Interviewer: The starting design is a nanobody against a carrier domain-containing protein from Anaerolineae.

The target sequence is: MDGKKLRCLRNARRCLANRKGSSIKKKDIKMDKKTIIEKLEKRIVSDILKEPGRTIAFDEALISSGLIDSFSMVDIALIVEDLFDVQIDDAELSADTFDTLDQLADLIQQRL

The nanobody starts as: QVQLVESGGGLVQAGGSLRLSCAVSGRTLSIYAVGWFRQAPGKEREFVATIRWSDGRALYADSVKGRFTISRDTAKNMVFLQMNSLKIEDTALYYCAVDLNRGGLPFFSTEKYDYWGQGTQVTVSS

In silico complex, binder last:
């Protein structure tokens, strides 16, 4: 895919501001997955792990590794709602639903 | 290696209150969390509340938020469930259970809990 055309598609809301002679089309504008992962990592390491200089690889296990305490999984749902206005139910807070930042970002993208 | 005994169940009118107790004994040094579950006739055992032993952080099922309060006494190895504004739907056999933190299972999953009591009956009448 042409990167320049992707950038135009990603900014479709700005294109909708032009009313003269243009058709208004609702486009599914999705935040870049890399950006979602970066925002999640920053909040998780600062707010949950309390280690702001730490990094988490995008494919590092969060739940099954024990890195994120089972009680702290609720805090992940709160962070996701705060950052992205996306709801994750308590029943979804398990390794079966997501276990990495990559998988969590996919889930968030689907619900944007 | 861990024994749990629930008490405090009984018959109560809708809108009333009960306090359940759970005495934990045996090898208690490894307790990560203690939870309450309940089972109504013909239904599966469902999560009610859990408390992290180290700091007392509590989590609740949505159906009981604002009505039930879990607490613990680490000196006596006891856990309590204060149940207020009881509804007919709260009628169930209530179990306490000990979580030794043996994996990445969800806090509401029965599989996360290693030891279980025999249960105490709560019956809410209209």
């Amino acid at each position: 895919m042409d990167g320049k055309k992707l950038r135009c598609l990603r900014n479709a809301r700005r294109c909708l501001a032009n009313r003269k002679g243009s058709s208004i089309k609702k486009k599914d504008i999705k935040m870049d997955k890399k950006t979602i992962i970066e925002k999640l990592e920053k909040r998780i390491v600062s707010d949950i792990l309390k280690e702001p200089g730490r990094t988490i690889a995008f494919d590092e296990a969060l739940i099954s590794s024990g890195l994120i305490d089972s009680f702290s999984m609720v805090d992940i749902a709160l962070i996701v709602e705060d950052l992205f206005d996306v709801q994750i139910d308590d029943a979804e807070l398990s390794a079966d639903t997501f276990d990495t930042l990559d998988q969590l970002a996919d889930l968030i993208q689907q619900r944007l | 290696q861990v024994q749990l005994v629930e008490s405090g169940g009984g018959l109560v009118q809708a809108g009333g209150s009960l306090r359940l107790s759970c005495a934990v004994s045996g090898r208690t040094l490894s307790i990560y969390a203690v939870g309450w579950f309940r089972q109504a006739p013909g239904k599966e055992r469902e999560f009610v509340a859990t408390i992290r032993w180290s700091d007392g952080r509590a989590l609740y099922a949505d159906s009981v938020k604002g009505r039930f309060t879990i607490s613990r006494d680490t000196a006596k190895n006891m856990v309590f469930l204060q149940m207020n504004s009881l509804k007919i739907e709260d009628t169930a056999l209530y179990y306490c259970a000990v979580d030794l933190n043996r994996g990445g299972l969800p806090f509401f999953s029965t599989e996360k809990y290693d030891y279980w009591g025999q249960g105490t009956q709560v019956t809410v009448s209209s």

How does it sit?

Designer: It gathers around target F71. Numbered sequentially along the chain, binder Y32 and A33 in CDR1 and T50, R52, R57 and L59 in CDR2 all touch that residue. Y32 hydrogen-bonds to target D69, while R52 and R57 form salt bridges with target D69 and D75, respectively. L59 also reaches target V74. In CDR3, P106 meets target S94, F107 meets target V74 and D90, and F108 meets target D90 and A91. These structures and the binding effects that follow, however believable, are computed rather than measured.

Interviewer: What does L29S do in the binder's CDR1?

Designer: It scores above the starting design and becomes the reference, the best design so far, on which the next trial builds. Neither leucine nor serine keeps a lasting contact with the target, so the interface does not explain the gain.

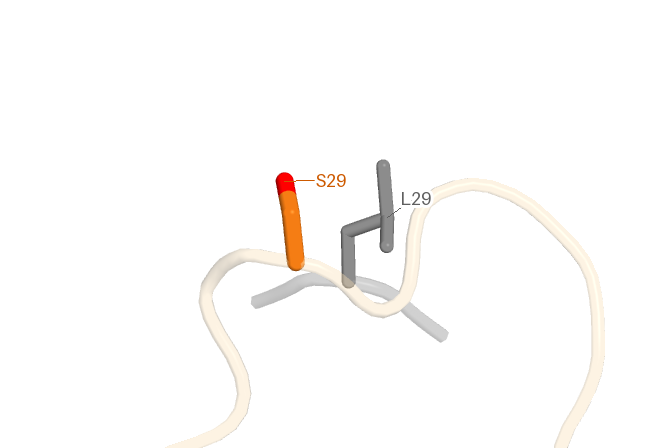
Binder L29S, with no target residue near enough to draw; close-ups show old side chains in gray, new ones in orange and target residues in blue. In every panel, a dashed line is a polar contact in that particular model; the text follows the consensus of the predictions, so the two can differ.

Interviewer: And F108L+E111A+K112Q in CDR3?

Designer: The combination is expected to enhance affinity, and all three replacements join the reference. The smaller L108 still rests against target D90 but leaves A91. Position 111 stays off the interface, and 112 only grazes target S70 either way. Meanwhile, binder G104 gains a backbone-to-backbone hydrogen bond with target A95, and P106 reaches target A91. The loop may settle better, though no single replacement can take the credit.

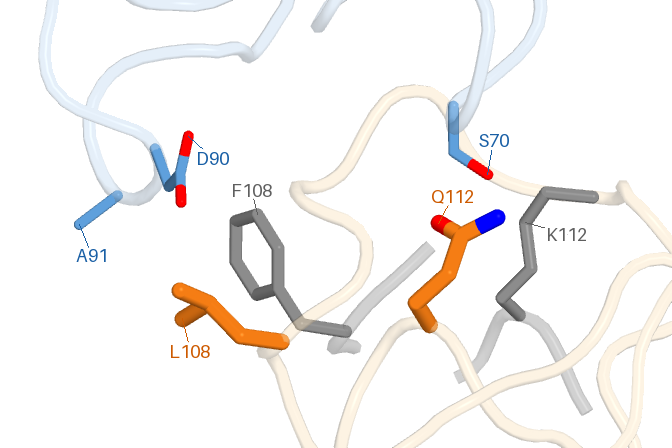
Binder F108L and K112Q beside target S70, D90 and A91.

Interviewer: How does A33Q+T50P+P106K fare, with a replacement in each CDR?

Designer: It is predicted to destabilize the complex severely. Q33 and P50 still touch target F71, but K106 gives up proline's contacts with target A91 and S94. The binder shifts, gaining contacts at target D69 and S70 while losing the G104 hydrogen bond and L108's hold on target D90. Adding one proline and removing another could reshape both loops, but the effects cannot be separated.

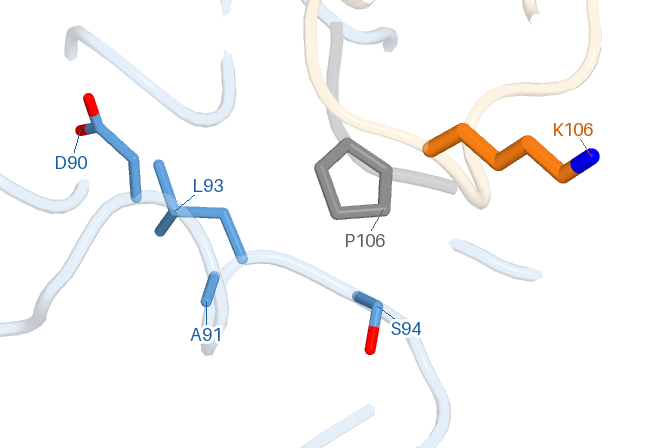
Binder P106K with target D90, A91, L93 and S94.

Interviewer: What about R52V in CDR2?

Designer: A large reduction in affinity is expected. Arginine lies against target F71 and pairs its charge with target D69. The variant has no reliably predicted placement, so I can only infer that short, uncharged valine cannot do that double job.

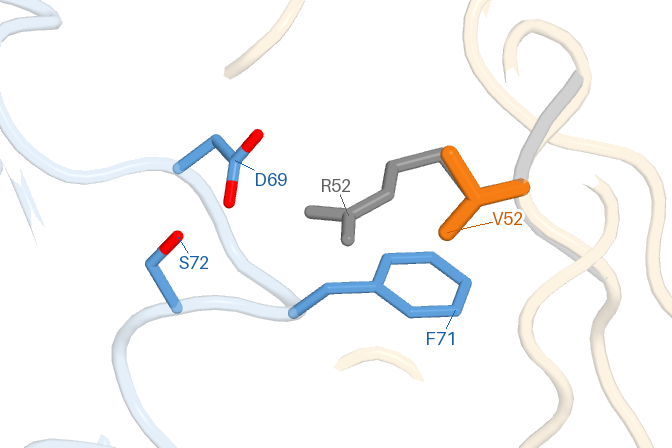
Binder R52V overlaid on the earlier pose, with target D69, F71 and S72.

Interviewer: What happens with F107W in CDR3?

Designer: It scores far below the reference. Tryptophan keeps phenylalanine's contacts with target V74 and D90 and adds target S70. No lost contact explains the drop, though the larger ring may fit awkwardly. Touching more of the target need not help.

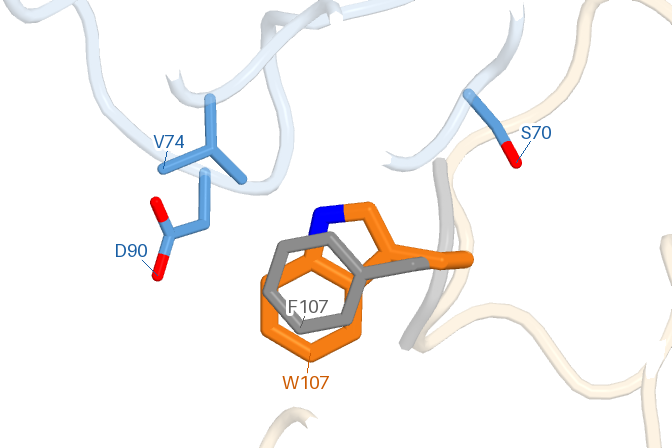
Binder F107W with target S70, V74 and D90.

Interviewer: And the trial of R57I in CDR2?

Designer: That replacement is predicted to be very damaging. The salt bridge to target D75 disappears, isoleucine only brushes target F71, and the binder moves. As at position 52, arginine probably suits the site because its long stem can lie along an aromatic ring while its tip reaches an acid.

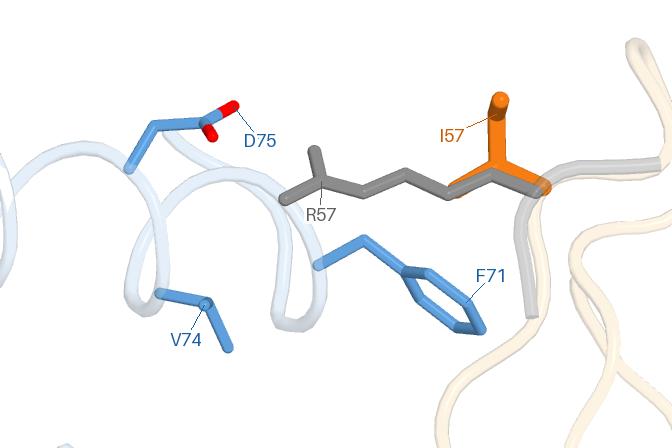
Binder R57I with target F71, V74 and D75.

Interviewer: Where does Q112Y, in CDR3, land?

Designer: Far below the reference. Glutamine only skims target S70, and tyrosine has no stable target contact. Elsewhere, binder Y32 gains a hydrogen bond to target S70, but G104 loses its bond to target A95, and P106 leaves target A91 and S94. This suggests that a peripheral residue can affect how the rest of CDR3 sits.

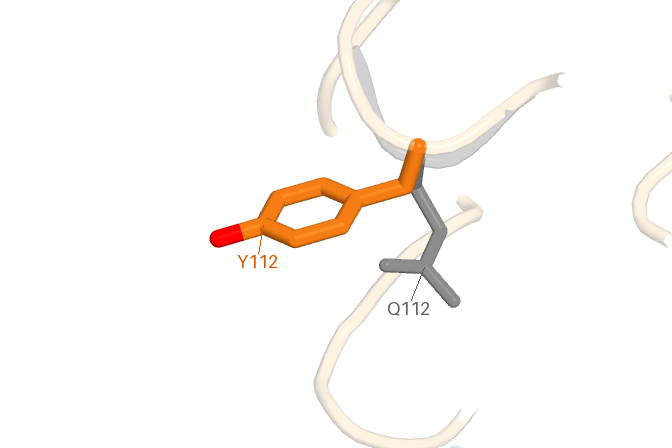
Binder Q112Y, with the old binder overlaid on the new pose and no target residue near enough to draw.

Interviewer: What comes of T50D+I51L+L108Y, across CDR2 and CDR3?

Designer: Together they are predicted to destabilize the complex greatly. D50 still meets target F71, position 51 hardly touches it either way, and Y108 reaches target A91 as well as D90. However, the G104 hydrogen bond goes, as does P106's contact with target A91. A charge against the hydrophobic ring may be costly, or tyrosine may displace the loop; this trial cannot say which.

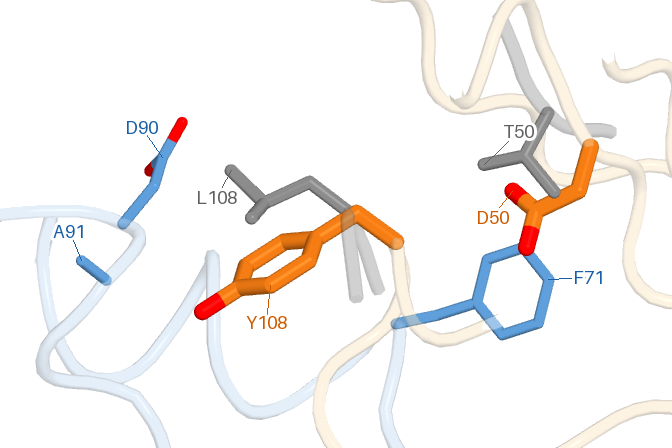
Binder L108Y and T50D with target F71, D90 and A91.

Interviewer: How about L100A in CDR3?

Designer: It is predicted to be advantageous and is carried into the reference. Neither side chain makes a persistent target contact. The smaller residue might help the loop adopt its bound shape, but the contacts offer no explanation.

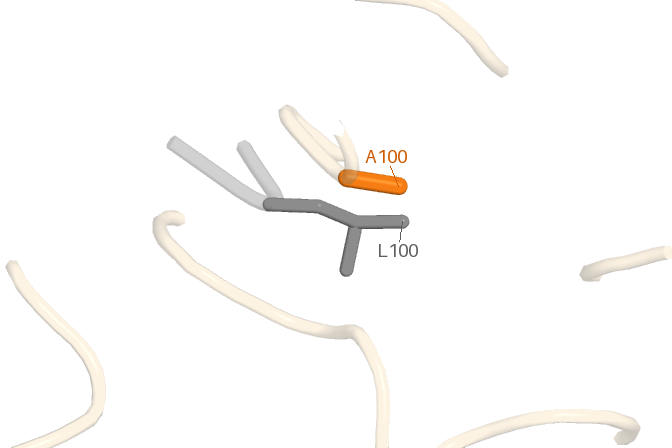
Binder L100A, with no target residue near enough to draw.

Interviewer: What is the effect of R57W+L59Q+R102H, in CDR2 and CDR3?

Designer: The set is expected to reduce affinity sharply. In the reference, R57 pairs with target D75, L59 lies against target F71 and V74, and R102 hydrogen-bonds to the backbone of target G66. The variant cannot be placed with confidence. Removing two positive charges and making a hydrophobic contact residue polar could all contribute.

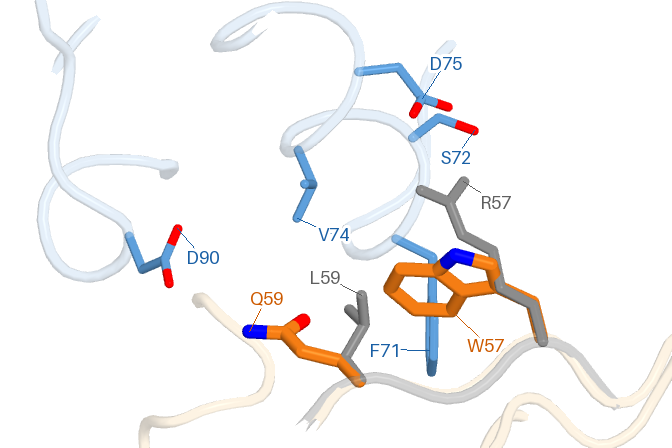
Binder R57W and L59Q overlaid on the earlier pose, with target F71, S72, V74, D75 and D90.

Interviewer: And L108R in CDR3?

Designer: It scores below the reference. Leucine, which in this reference touches both target D90 and A91, gives way to an arginine that forms a salt bridge with D90. Charged groups must shed water to pair, so the bridge may not repay the loss of leucine's close fit.

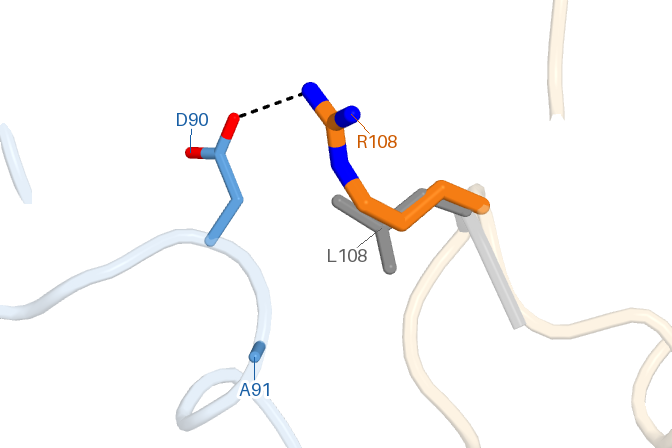
Binder L108R beside target D90 and A91.

Interviewer: Back in CDR2, what does R52T do?

Designer: It is predicted to be highly damaging. As with valine, no dependable binding arrangement emerges. Threonine offers a hydroxyl, but presumably lacks the reach and charge that let arginine engage target F71 and D69 together.

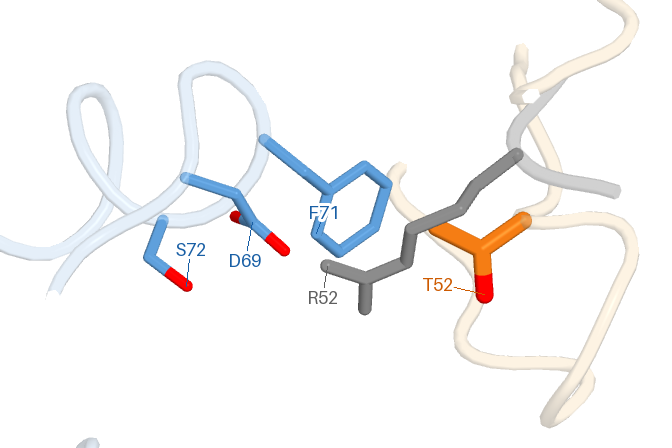
Binder R52T with target D69, F71 and S72.

Interviewer: How does F107N in CDR3 compare?

Designer: Affinity is expected to fall steeply. Asparagine leaves target V74 and D90 for S70 and F71, hydrogen-bonding to S70. Binder P106 and L108 both lose target A91. The new polar bond seems a poor substitute for phenylalanine's hydrophobic bulk.

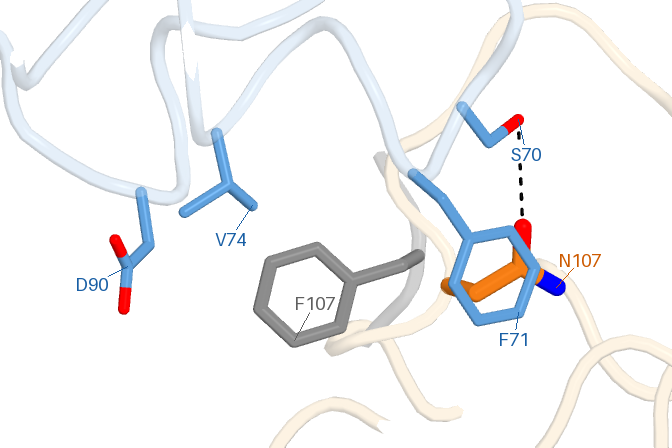
Binder F107N with target S70, F71, V74 and D90.

Interviewer: What about L59F in CDR2?

Designer: It is predicted to destabilize the complex strongly. Phenylalanine preserves the contacts with target F71 and V74, yet binder F107 trades target D90 for S70, and L108 loses target D90 and A91. The extra bulk may push CDR3 out of place.

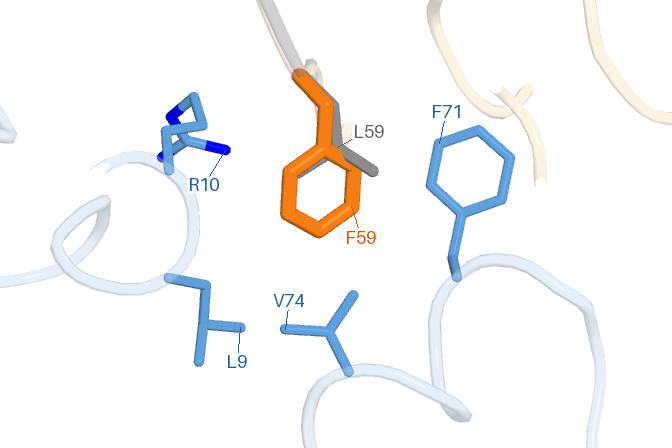
Binder L59F, with the old binder overlaid on the new pose, near target L9, R10, F71 and V74.

Interviewer: And L59Y+R102Y+P106R, spanning CDR2 and CDR3?

Designer: This trial scores far below the reference, and its placement is uncertain. It alters the leucine against target F71 and V74, the arginine bonded to target G66, and the proline against target A91 and S94. Tyrosine at 59 might crowd the site as phenylalanine seems to, but any of the replacements could be responsible.

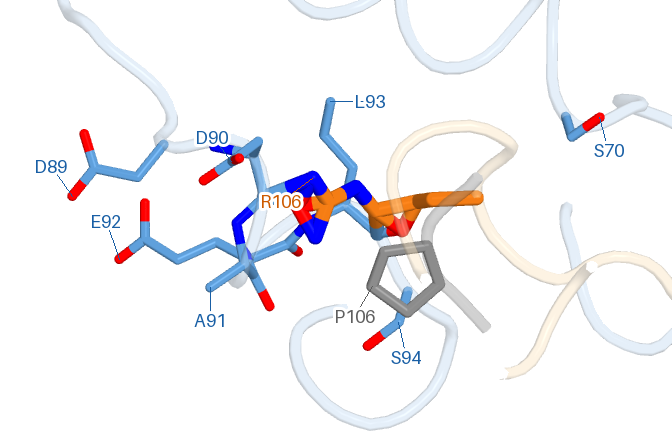
Binder P106R with target S70 and the stretch from D89 to S94.

Interviewer: What happens with R57G+R102G+F107L in the same loops?

Designer: It is predicted to be severely damaging, with no trustworthy pose. Glycine has no side chain to reach target D75 or G66, and leucine removes the ring that meets target V74 and D90. Lost contacts and looser loops are plausible causes, though their shares are unknown.

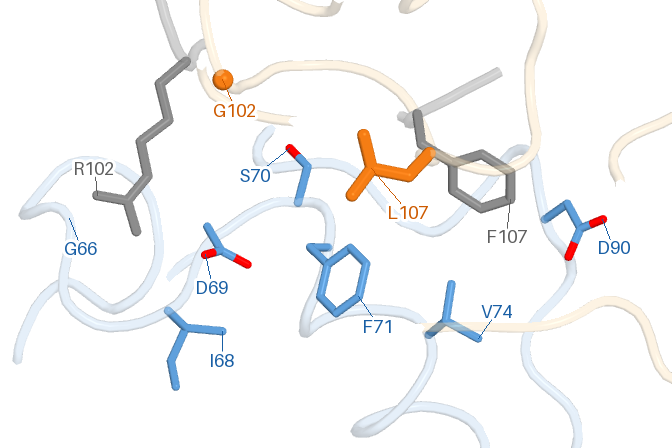
Binder F107L and R102G with target residues including G66, V74 and D90.

Interviewer: Which design is best overall?

Designer: The one carrying L29S+L100A+F108L+E111A+K112Q. It scores far above the start, and its interface is predicted with confidence.

Its sequence is: QVQLVESGGGLVQAGGSLRLSCAVSGRTSSIYAVGWFRQAPGKEREFVATIRWSDGRALYADSVKGRFTISRDTAKNMVFLQMNSLKIEDTALYYCAVDANRGGLPFLSTAQYDYWGQGTQVTVSS

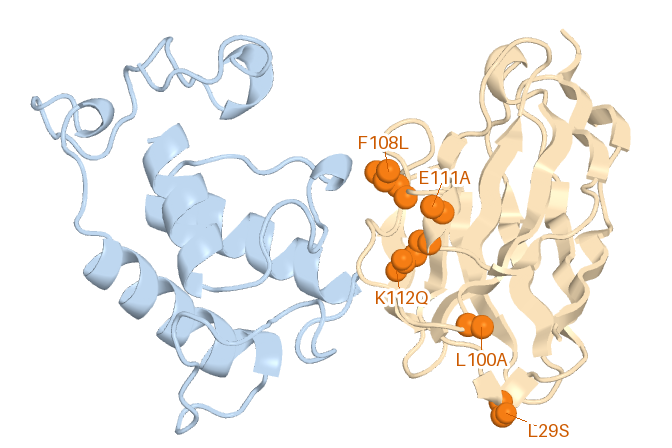
The whole final complex, with the target in pale blue, the binder in pale orange and side chains that differ from the start as orange spheres.

Interviewer: So what does this target want from a binder?

Designer: The predictions favor surrounding target F71 with binder Y32, A33, T50 and L59, plus arginines at 52 and 57 that also pair with target D69 and D75. Hydrophobic size matters: leucine is preferred to phenylalanine at 59, and phenylalanine at 107 to both larger tryptophan and polar asparagine. The favored CDR3 keeps R102 at the backbone of target G66, P106 against target A91 and S94, and L108 against target D90 and A91, although 102 and 106 are never changed alone.

The predictions argue against shortening the CDR2 arginines, putting tyrosine at 112, or trading nonpolar contacts at 107 and 108 for polar bonds. The predicted gains come with smaller or uncharged side chains, mostly outside the direct interface, while the residues around target F71 stay as they are.